A tryptophan, the bulkiest of side chains, sits in a loop of this site on a DUF1203 domain-containing protein from Arthrodermataceae. The binder is a helical miniprotein of 64 residues. Every structure and binding outcome here is a prediction, with no affinity measurement behind it.

Target: MQIIPLPAPVEVNQPSTIRSTITPTFGCAPCRRCLKNAALDEDVLLISYNPFLPENRDTPYSGAGPIFLHANECPWFVDSDDSDLGIPPQFHNRSLTARAYDAGNMMVWSKVVEGAKLMETLEREVFDDLELEVEYVHVHYTGPGCFAFKVIEEDYLMLK

Starting binder: SKNEAFLARAQEVYDEAKAKGKFTDFVQDAMILVRMFVTKHPDNEEGKELLAKYEEMYKAYLAQ

Predicted complex (target, then binder):
Amino acid sequence: MQIIPLPAPVEVNQPSTIRSTITPTFGCAPCRRCLKNAALDEDVLLISYNPFLPENRDTPYSGAGPIFLHANECPWFVDSDDSDLGIPPQFHNRSLTARAYDAGNMMVWSKVVEGAKLMETLEREVFDDLELEVEYVHVHYTGPGCFAFKVIEEDYLMLK
Amino acid sequence: SKNEAFLARAQEVYDEAKAKGKFTDFVQDAMILVRMFVTKHPDNEEGKELLAKYEEMYKAYLAQ
Repeated sequence: MQIIPLPAPVEVNQPSTIRSTITPTFGCAPCRRCLKNAALDEDVLLISYNPFLPENRDTPYSGAGPIFLHANECPWFVDSDDSDLGIPPQFHNRSLTARAYDAGNMMVWSKVVEGAKLMETLEREVFDDLELEVEYVHVHYTGPGCFAFKVIEEDYLMLK
Repeated sequence: SKNEAFLARAQEVYDEAKAKGKFTDFVQDAMILVRMFVTKHPDNEEGKELLAKYEEMYKAYLAQ
């Protein structure tokens, strides 16, 4: 399984875009480019983003929602080679909502999972279940509902 | 090698996307995977050249 972060660049110059600087009382602000929380005194953007772009706009599940990004350039997310759980440690104690979609962009499976169990659960219940015919998974933070990242089969590019 | 097979496949995906004039979800995912590859293998000149081609196609898509 492969985590797919936000494509970059994305359109940030929207009328609704909010710019903030992280303070000690500012809540959690997880960047979708690097998949790390923004640190104290860092500048962030809160933008409207539709994870069904570029082509999946015609599904009833398509829709924009809020995501955070570092305002300044940050490193691209790359796979961690030190995790037995297949997901960055910052997610391990988070409640996540996984939504699996077929080739027609229709939801065929969903589950609320603890972040530490996400990749094991997706392997067992989604990607190893050939009857579901899942094309991709969107992962959201439970509660706020914000899009976090996409998950695909590791060999997706090679097999298609 | 595994790296050569990946880049050959990513090149095929790029060539098809360019010929069809379509930037799809699959092509976007391919671009992101090539970027991850280049980040892990910064001395791979073939990878860097392919990434630049994908990024040009993506920027053209965003400008539409």

Each step makes substitutions in the incumbent, the best binder so far, and is judged against it. The incumbent changes only when a step improves on it.

## Step 1

What do arginine 9 to serine and lysine 40 to glutamate do together?

Result: Binding becomes far less likely, by the model, and no reliable complex emerges. Arg9, in the binder's first helix, hydrogen-bonds to the backbone of target Leu157 and Lys160; Lys40, in the second, pairs with target Asp79. Shortening one and reversing the other's charge could each do harm.

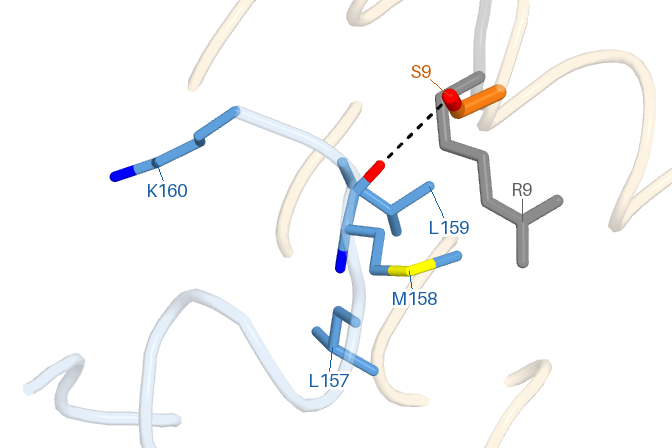
Arginine 9 to serine near target Leu157, Met158 and Lys160, with the old side chain gray, the new orange and target residues blue. The close-ups each come from a single predicted structure, whose polar contacts are dashed; the text goes by what most predictions agree on, which may be fewer bonds.

## Step 2

How does leucine 33 to glutamate fare with tyrosine 61 to methionine?

Result: The pair is expected to reduce affinity sharply, leaving the binder's placement uncertain. Leu33, in the second helix, rests against target Gln2 and Ile4; Tyr61, in the third, meets target Pro54. Either an added charge or a lost ring may be responsible.

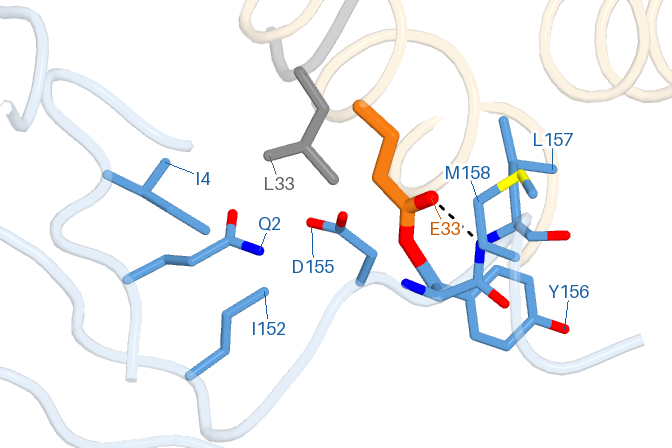
Leucine 33 to glutamate near target Gln2, Ile4 and Leu157.

## Step 3

What follows from tyrosine 58 to valine, in the third helix?

Result: This variant is less likely to bind, by the model. Tyrosine lies against target Pro9, whereas valine only grazes Ala8 and Pro9, apparently too short to cover that loop.

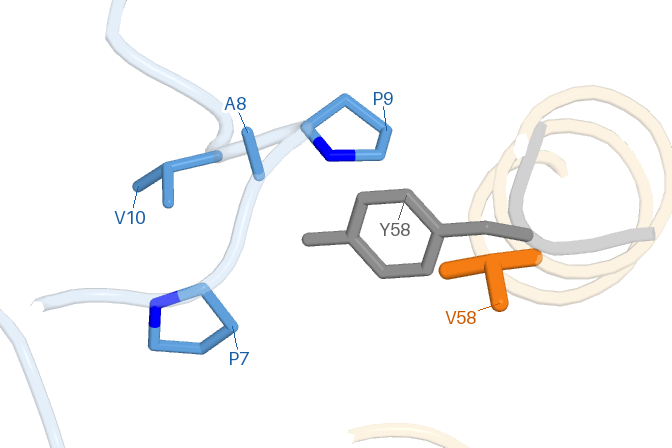
Tyrosine 58 to valine near target Pro7, Ala8 and Pro9.

## Step 4

What happens with leucine 33 to phenylalanine plus leucine 62 to asparagine?

Result: A large reduction in affinity is expected, with no dependable binding arrangement. Phenylalanine might crowd target Gln2 and Ile4, while polar asparagine replaces a third-helix leucine that touches target Pro9. Their effects cannot be separated.

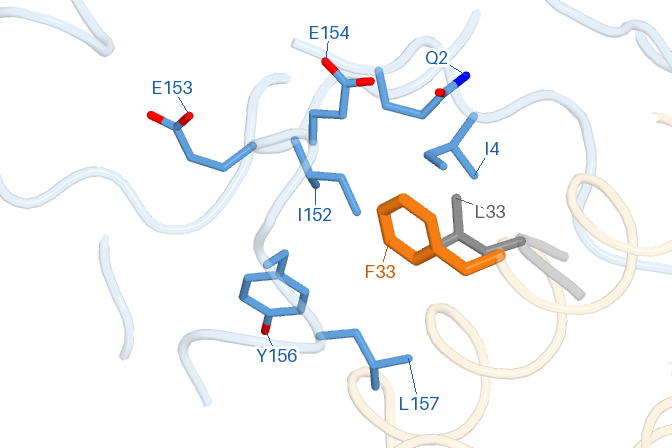
Leucine 33 to phenylalanine near target Gln2, Ile4 and Ile152.

## Step 5

Does threonine 39 to valine, in the second helix, matter?

Result: By the model, the binder is much less likely to bind and cannot be placed confidently. Threonine touches target Val78, and valine is similar in size, so the contacts leave this unexplained.

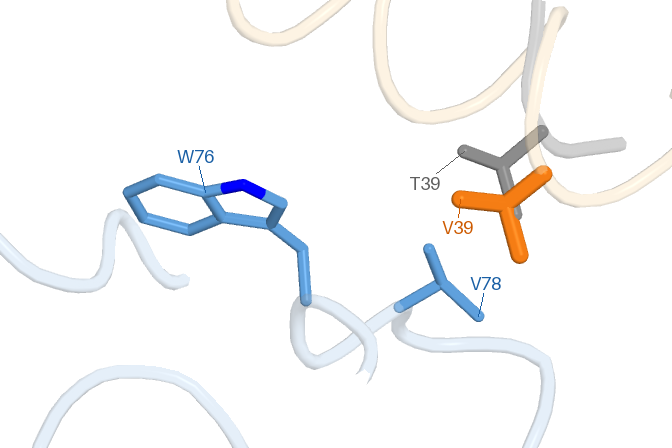
Threonine 39 to valine near target Trp76 and Val78.

## Step 6

What is the effect of arginine 9 to glutamate?

Result: It is expected to reduce affinity. Glutamate still touches target Met158 but loses the hydrogen bonds to the backbone of Leu157 and Lys160, probably because it cannot donate to carbonyl oxygens as arginine does.

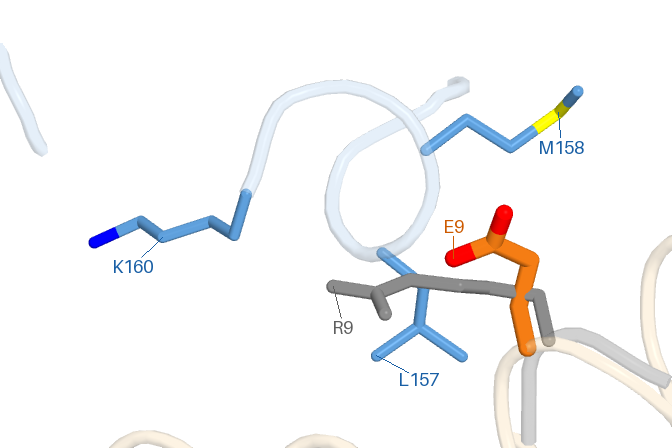
Arginine 9 to glutamate near target Leu157, Met158 and Lys160.

## Step 7

How does the second helix take aspartate 29 to methionine?

Result: Modelled binding is far less likely, and no trustworthy complex forms. Aspartate makes a salt bridge with target Lys150 that neutral methionine cannot, suggesting that this charge pair anchors the helix.

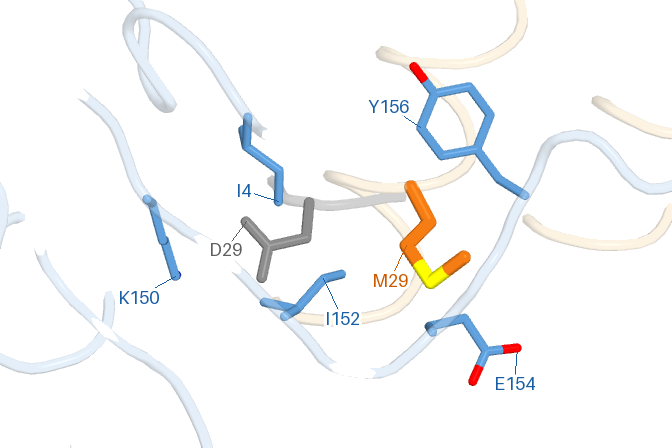
Aspartate 29 to methionine near target Ile4, Lys150 and Ile152.

## Step 8

What comes of arginine 9 to phenylalanine?

Result: Expected affinity falls. The ring contacts target Leu157 and Lys160 without hydrogen-bonding to them, and binder Phe6 loses touch with Leu157. Although binder Arg35 gains a hydrogen bond to the backbone of target Leu6, nonpolar bulk seems a poor replacement for a donor at position 9.

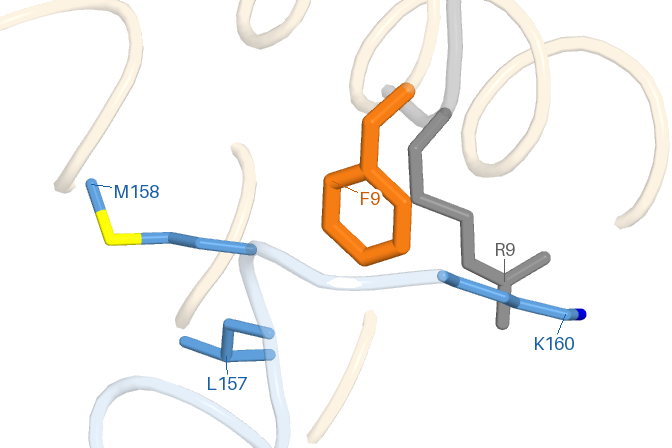
Arginine 9 to phenylalanine near target Leu157, Met158 and Lys160.

## Step 9

What do aspartate 25 to asparagine and arginine 35 to glutamine do in the second helix?

Result: The pair is expected to enhance affinity and joins the incumbent. Binder Asp25 sits near the like charge of target Glu55; neutral asparagine removes that repulsion, adds a hydrogen bond to the Glu55 backbone and touches Pro54. Glutamine keeps arginine's contact with target Trp76, and binder Tyr58 reaches target Pro7. Charge relief is a plausible cause, though neither substitution is tested alone.

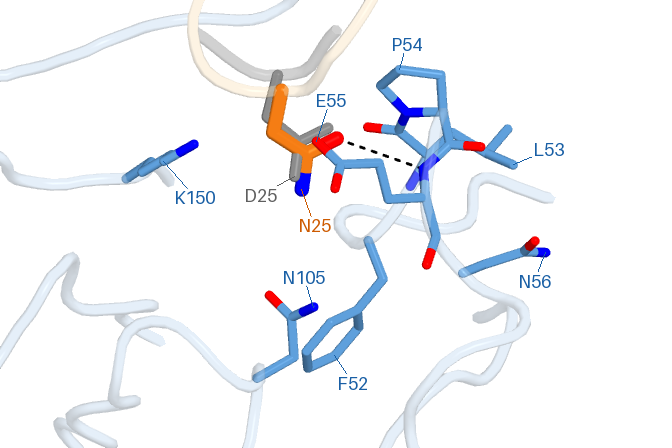
Aspartate 25 to asparagine near target Pro54, Glu55 and Asn105.

## Step 10

How does alanine 5 to glycine combine with leucine 33 to arginine?

Result: The model makes this binder far less likely to bind. Arginine keeps leucine's contacts with target Gln2, Ile4 and Leu157 and even adds a salt bridge to Glu154, but binder Phe26, Ala30 and Lys40 lose contacts. Glycine gives up a faint touch on target Met158 and may loosen the first helix, so the cause is ambiguous.

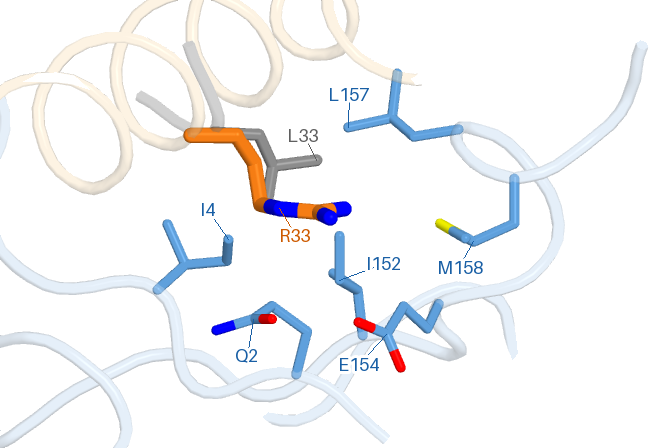
Leucine 33 to arginine near target Ile4, Glu154 and Leu157.

## Step 11

What about phenylalanine 26 to arginine, in the second helix?

Result: Binding is more likely, by the model, so Arg26 is carried forward. It stays against target Tyr156 and Lys160 but leaves Leu157. Meanwhile binder Asn25 trades its added bond to the target's Glu55 backbone for hydrogen bonds to the Glu55 and Asn105 side chains. The benefit may therefore be indirect.

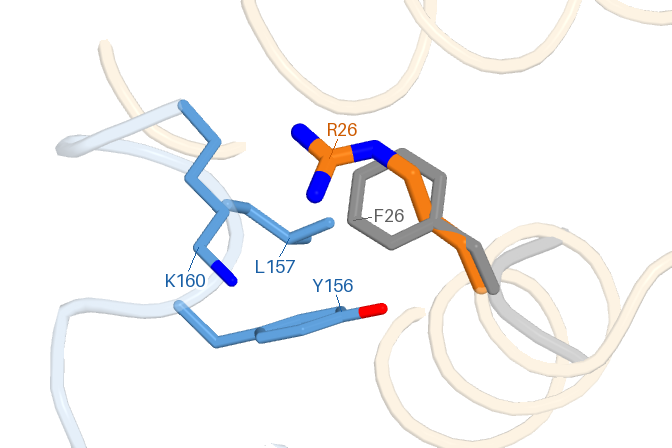
Phenylalanine 26 to arginine near target Tyr156, Leu157 and Lys160.

## Step 12

What does leucine 33 to lysine do by itself?

Result: It is expected to reduce affinity greatly. Lysine touches the same target residues, Gln2, Ile4 and Leu157, so contacts alone do not explain the drop. Placing a charge in a largely nonpolar patch may be costly.

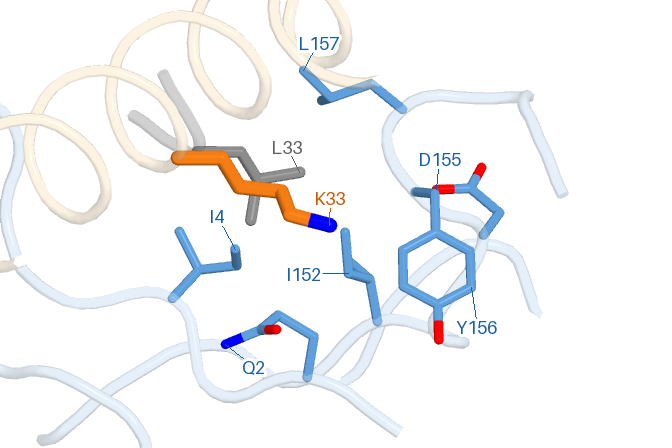
Leucine 33 to lysine near target Gln2, Ile4 and Leu157.

## Step 13

How do methionine 36 to glutamine and threonine 39 to valine fare together?

Result: Predicted affinity is about unchanged, and neither is kept. In the second helix, glutamine swaps methionine's nonpolar contacts with target Pro5 and Phe77 for hydrogen bonds to the backbone of Ile3 and Phe77. Both positions still touch target Val78. Valine's tolerance here, unlike in step 5, suggests its effect depends on the surrounding sequence.

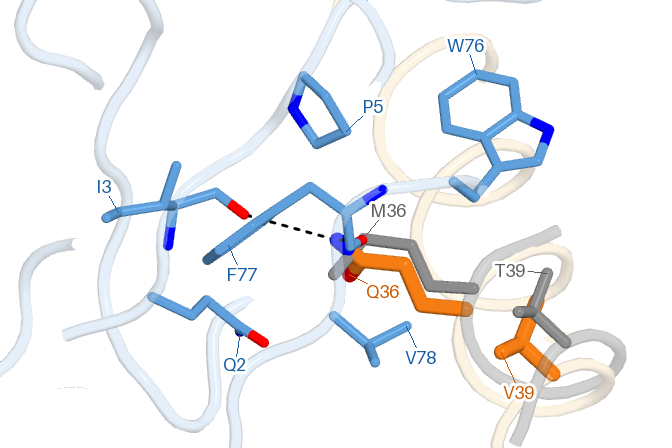
Methionine 36 to glutamine and threonine 39 to valine near target Ile3, Phe77 and Val78.

## Step 14

What follows from arginine 26 to asparagine with alanine 30 to arginine?

Result: Affinity is expected to decline. Asparagine leaves target Tyr156 and Lys160 and merely brushes Glu135. Arg30, one helical turn along, forms a salt bridge with target Glu154, but the binder shifts: its Arg9 loses target Met158 and its Leu33 loses Leu157. The new bridge apparently cannot offset these losses.

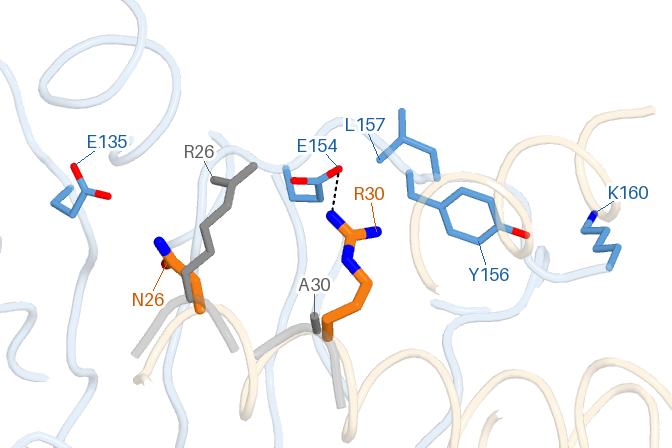
Arginine 26 to asparagine and alanine 30 to arginine near target Glu135, Glu154 and Tyr156.

## Step 15

What does methionine 36 to glutamine do alone?

Result: The binder is about as likely to bind, by the model, and methionine stays. Glutamine again hydrogen-bonds to the backbone of target Ile3 and Phe77, seemingly an even exchange for the lost nonpolar contact.

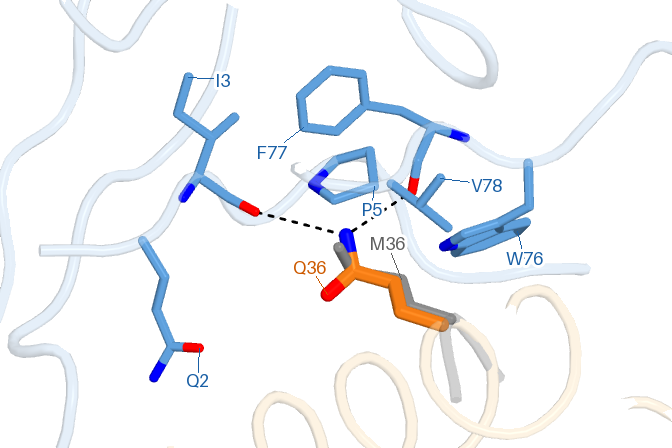
Methionine 36 to glutamine near target Ile3, Pro5 and Phe77.

## Step 16

Does glycine 47 to alanine, in the third helix, make a difference?

Result: Expected affinity holds roughly level, and glycine remains. Neither residue makes lasting contact with the target, and binder Leu62 slips off target Pro9 at no evident cost.

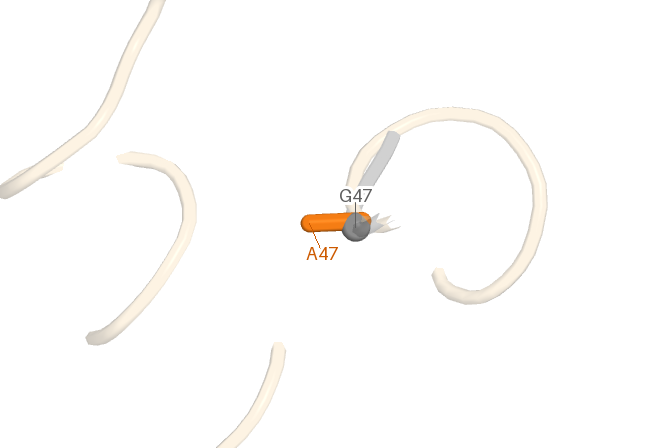
Glycine 47 to alanine, with no target residue close enough to draw.

## Step 17

What happens with phenylalanine 23 to tryptophan plus leucine 62 to valine?

Result: By the model, binding is much less likely. Tryptophan, in a binder loop, keeps the contact with target Pro54, while valine falls short of target Pro9. Binder Asn25 also loses its bond to target Asn105. Since step 16 loses the Pro9 contact harmlessly, a wider disturbance seems likely, from either substitution.

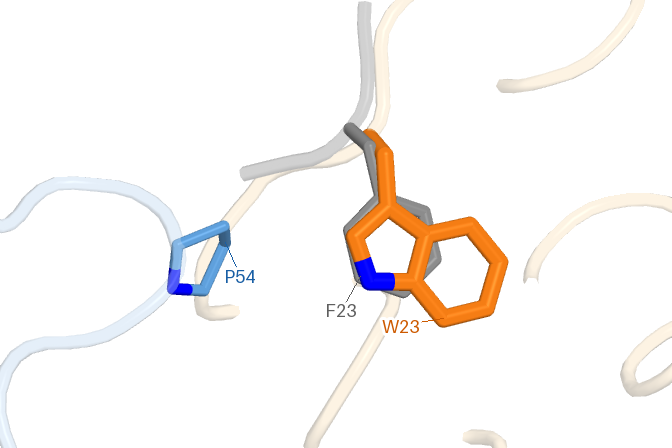
Phenylalanine 23 to tryptophan near target Pro54.

## The final incumbent

The best design carries aspartate 25 to asparagine, phenylalanine 26 to arginine and arginine 35 to glutamine. Its modelled interface is confident, and it is predicted to be far more likely to bind than the start.

Final binder: SKNEAFLARAQEVYDEAKAKGKFTNRVQDAMILVQMFVTKHPDNEEGKELLAKYEEMYKAYLAQ

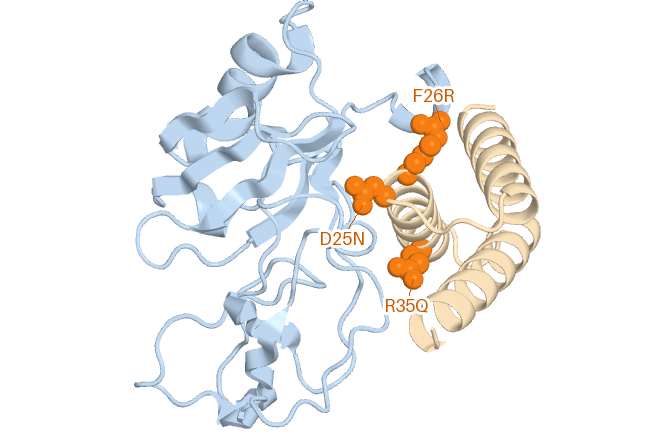
The final complex, target pale blue and binder pale orange, with side chains that differ from the start as orange spheres.

## What this target wants

The predictions favor a second helix with neutral, hydrogen-bonding Asn25 beside target Glu55, long Arg26 against target Tyr156 and Lys160, and acidic Asp29 opposite target Lys150. Binder position 33 does best as leucine, against target Ile4 and Leu157. Gln35 is accepted beside target Trp76, and position 36 takes methionine or glutamine.

On the flanking helices, they favor Arg9 as a donor to the backbone of target Leu157 and Lys160, and a large ring, Tyr58, along target Pro7 to Pro9.

They argue against charge at binder position 33, losing the donor at 9 or the acid at 29, and shrinking 58. Negative charge near target Glu55 also looks unhelpful, and neither design that adds a salt bridge to target Glu154 improves predicted binding.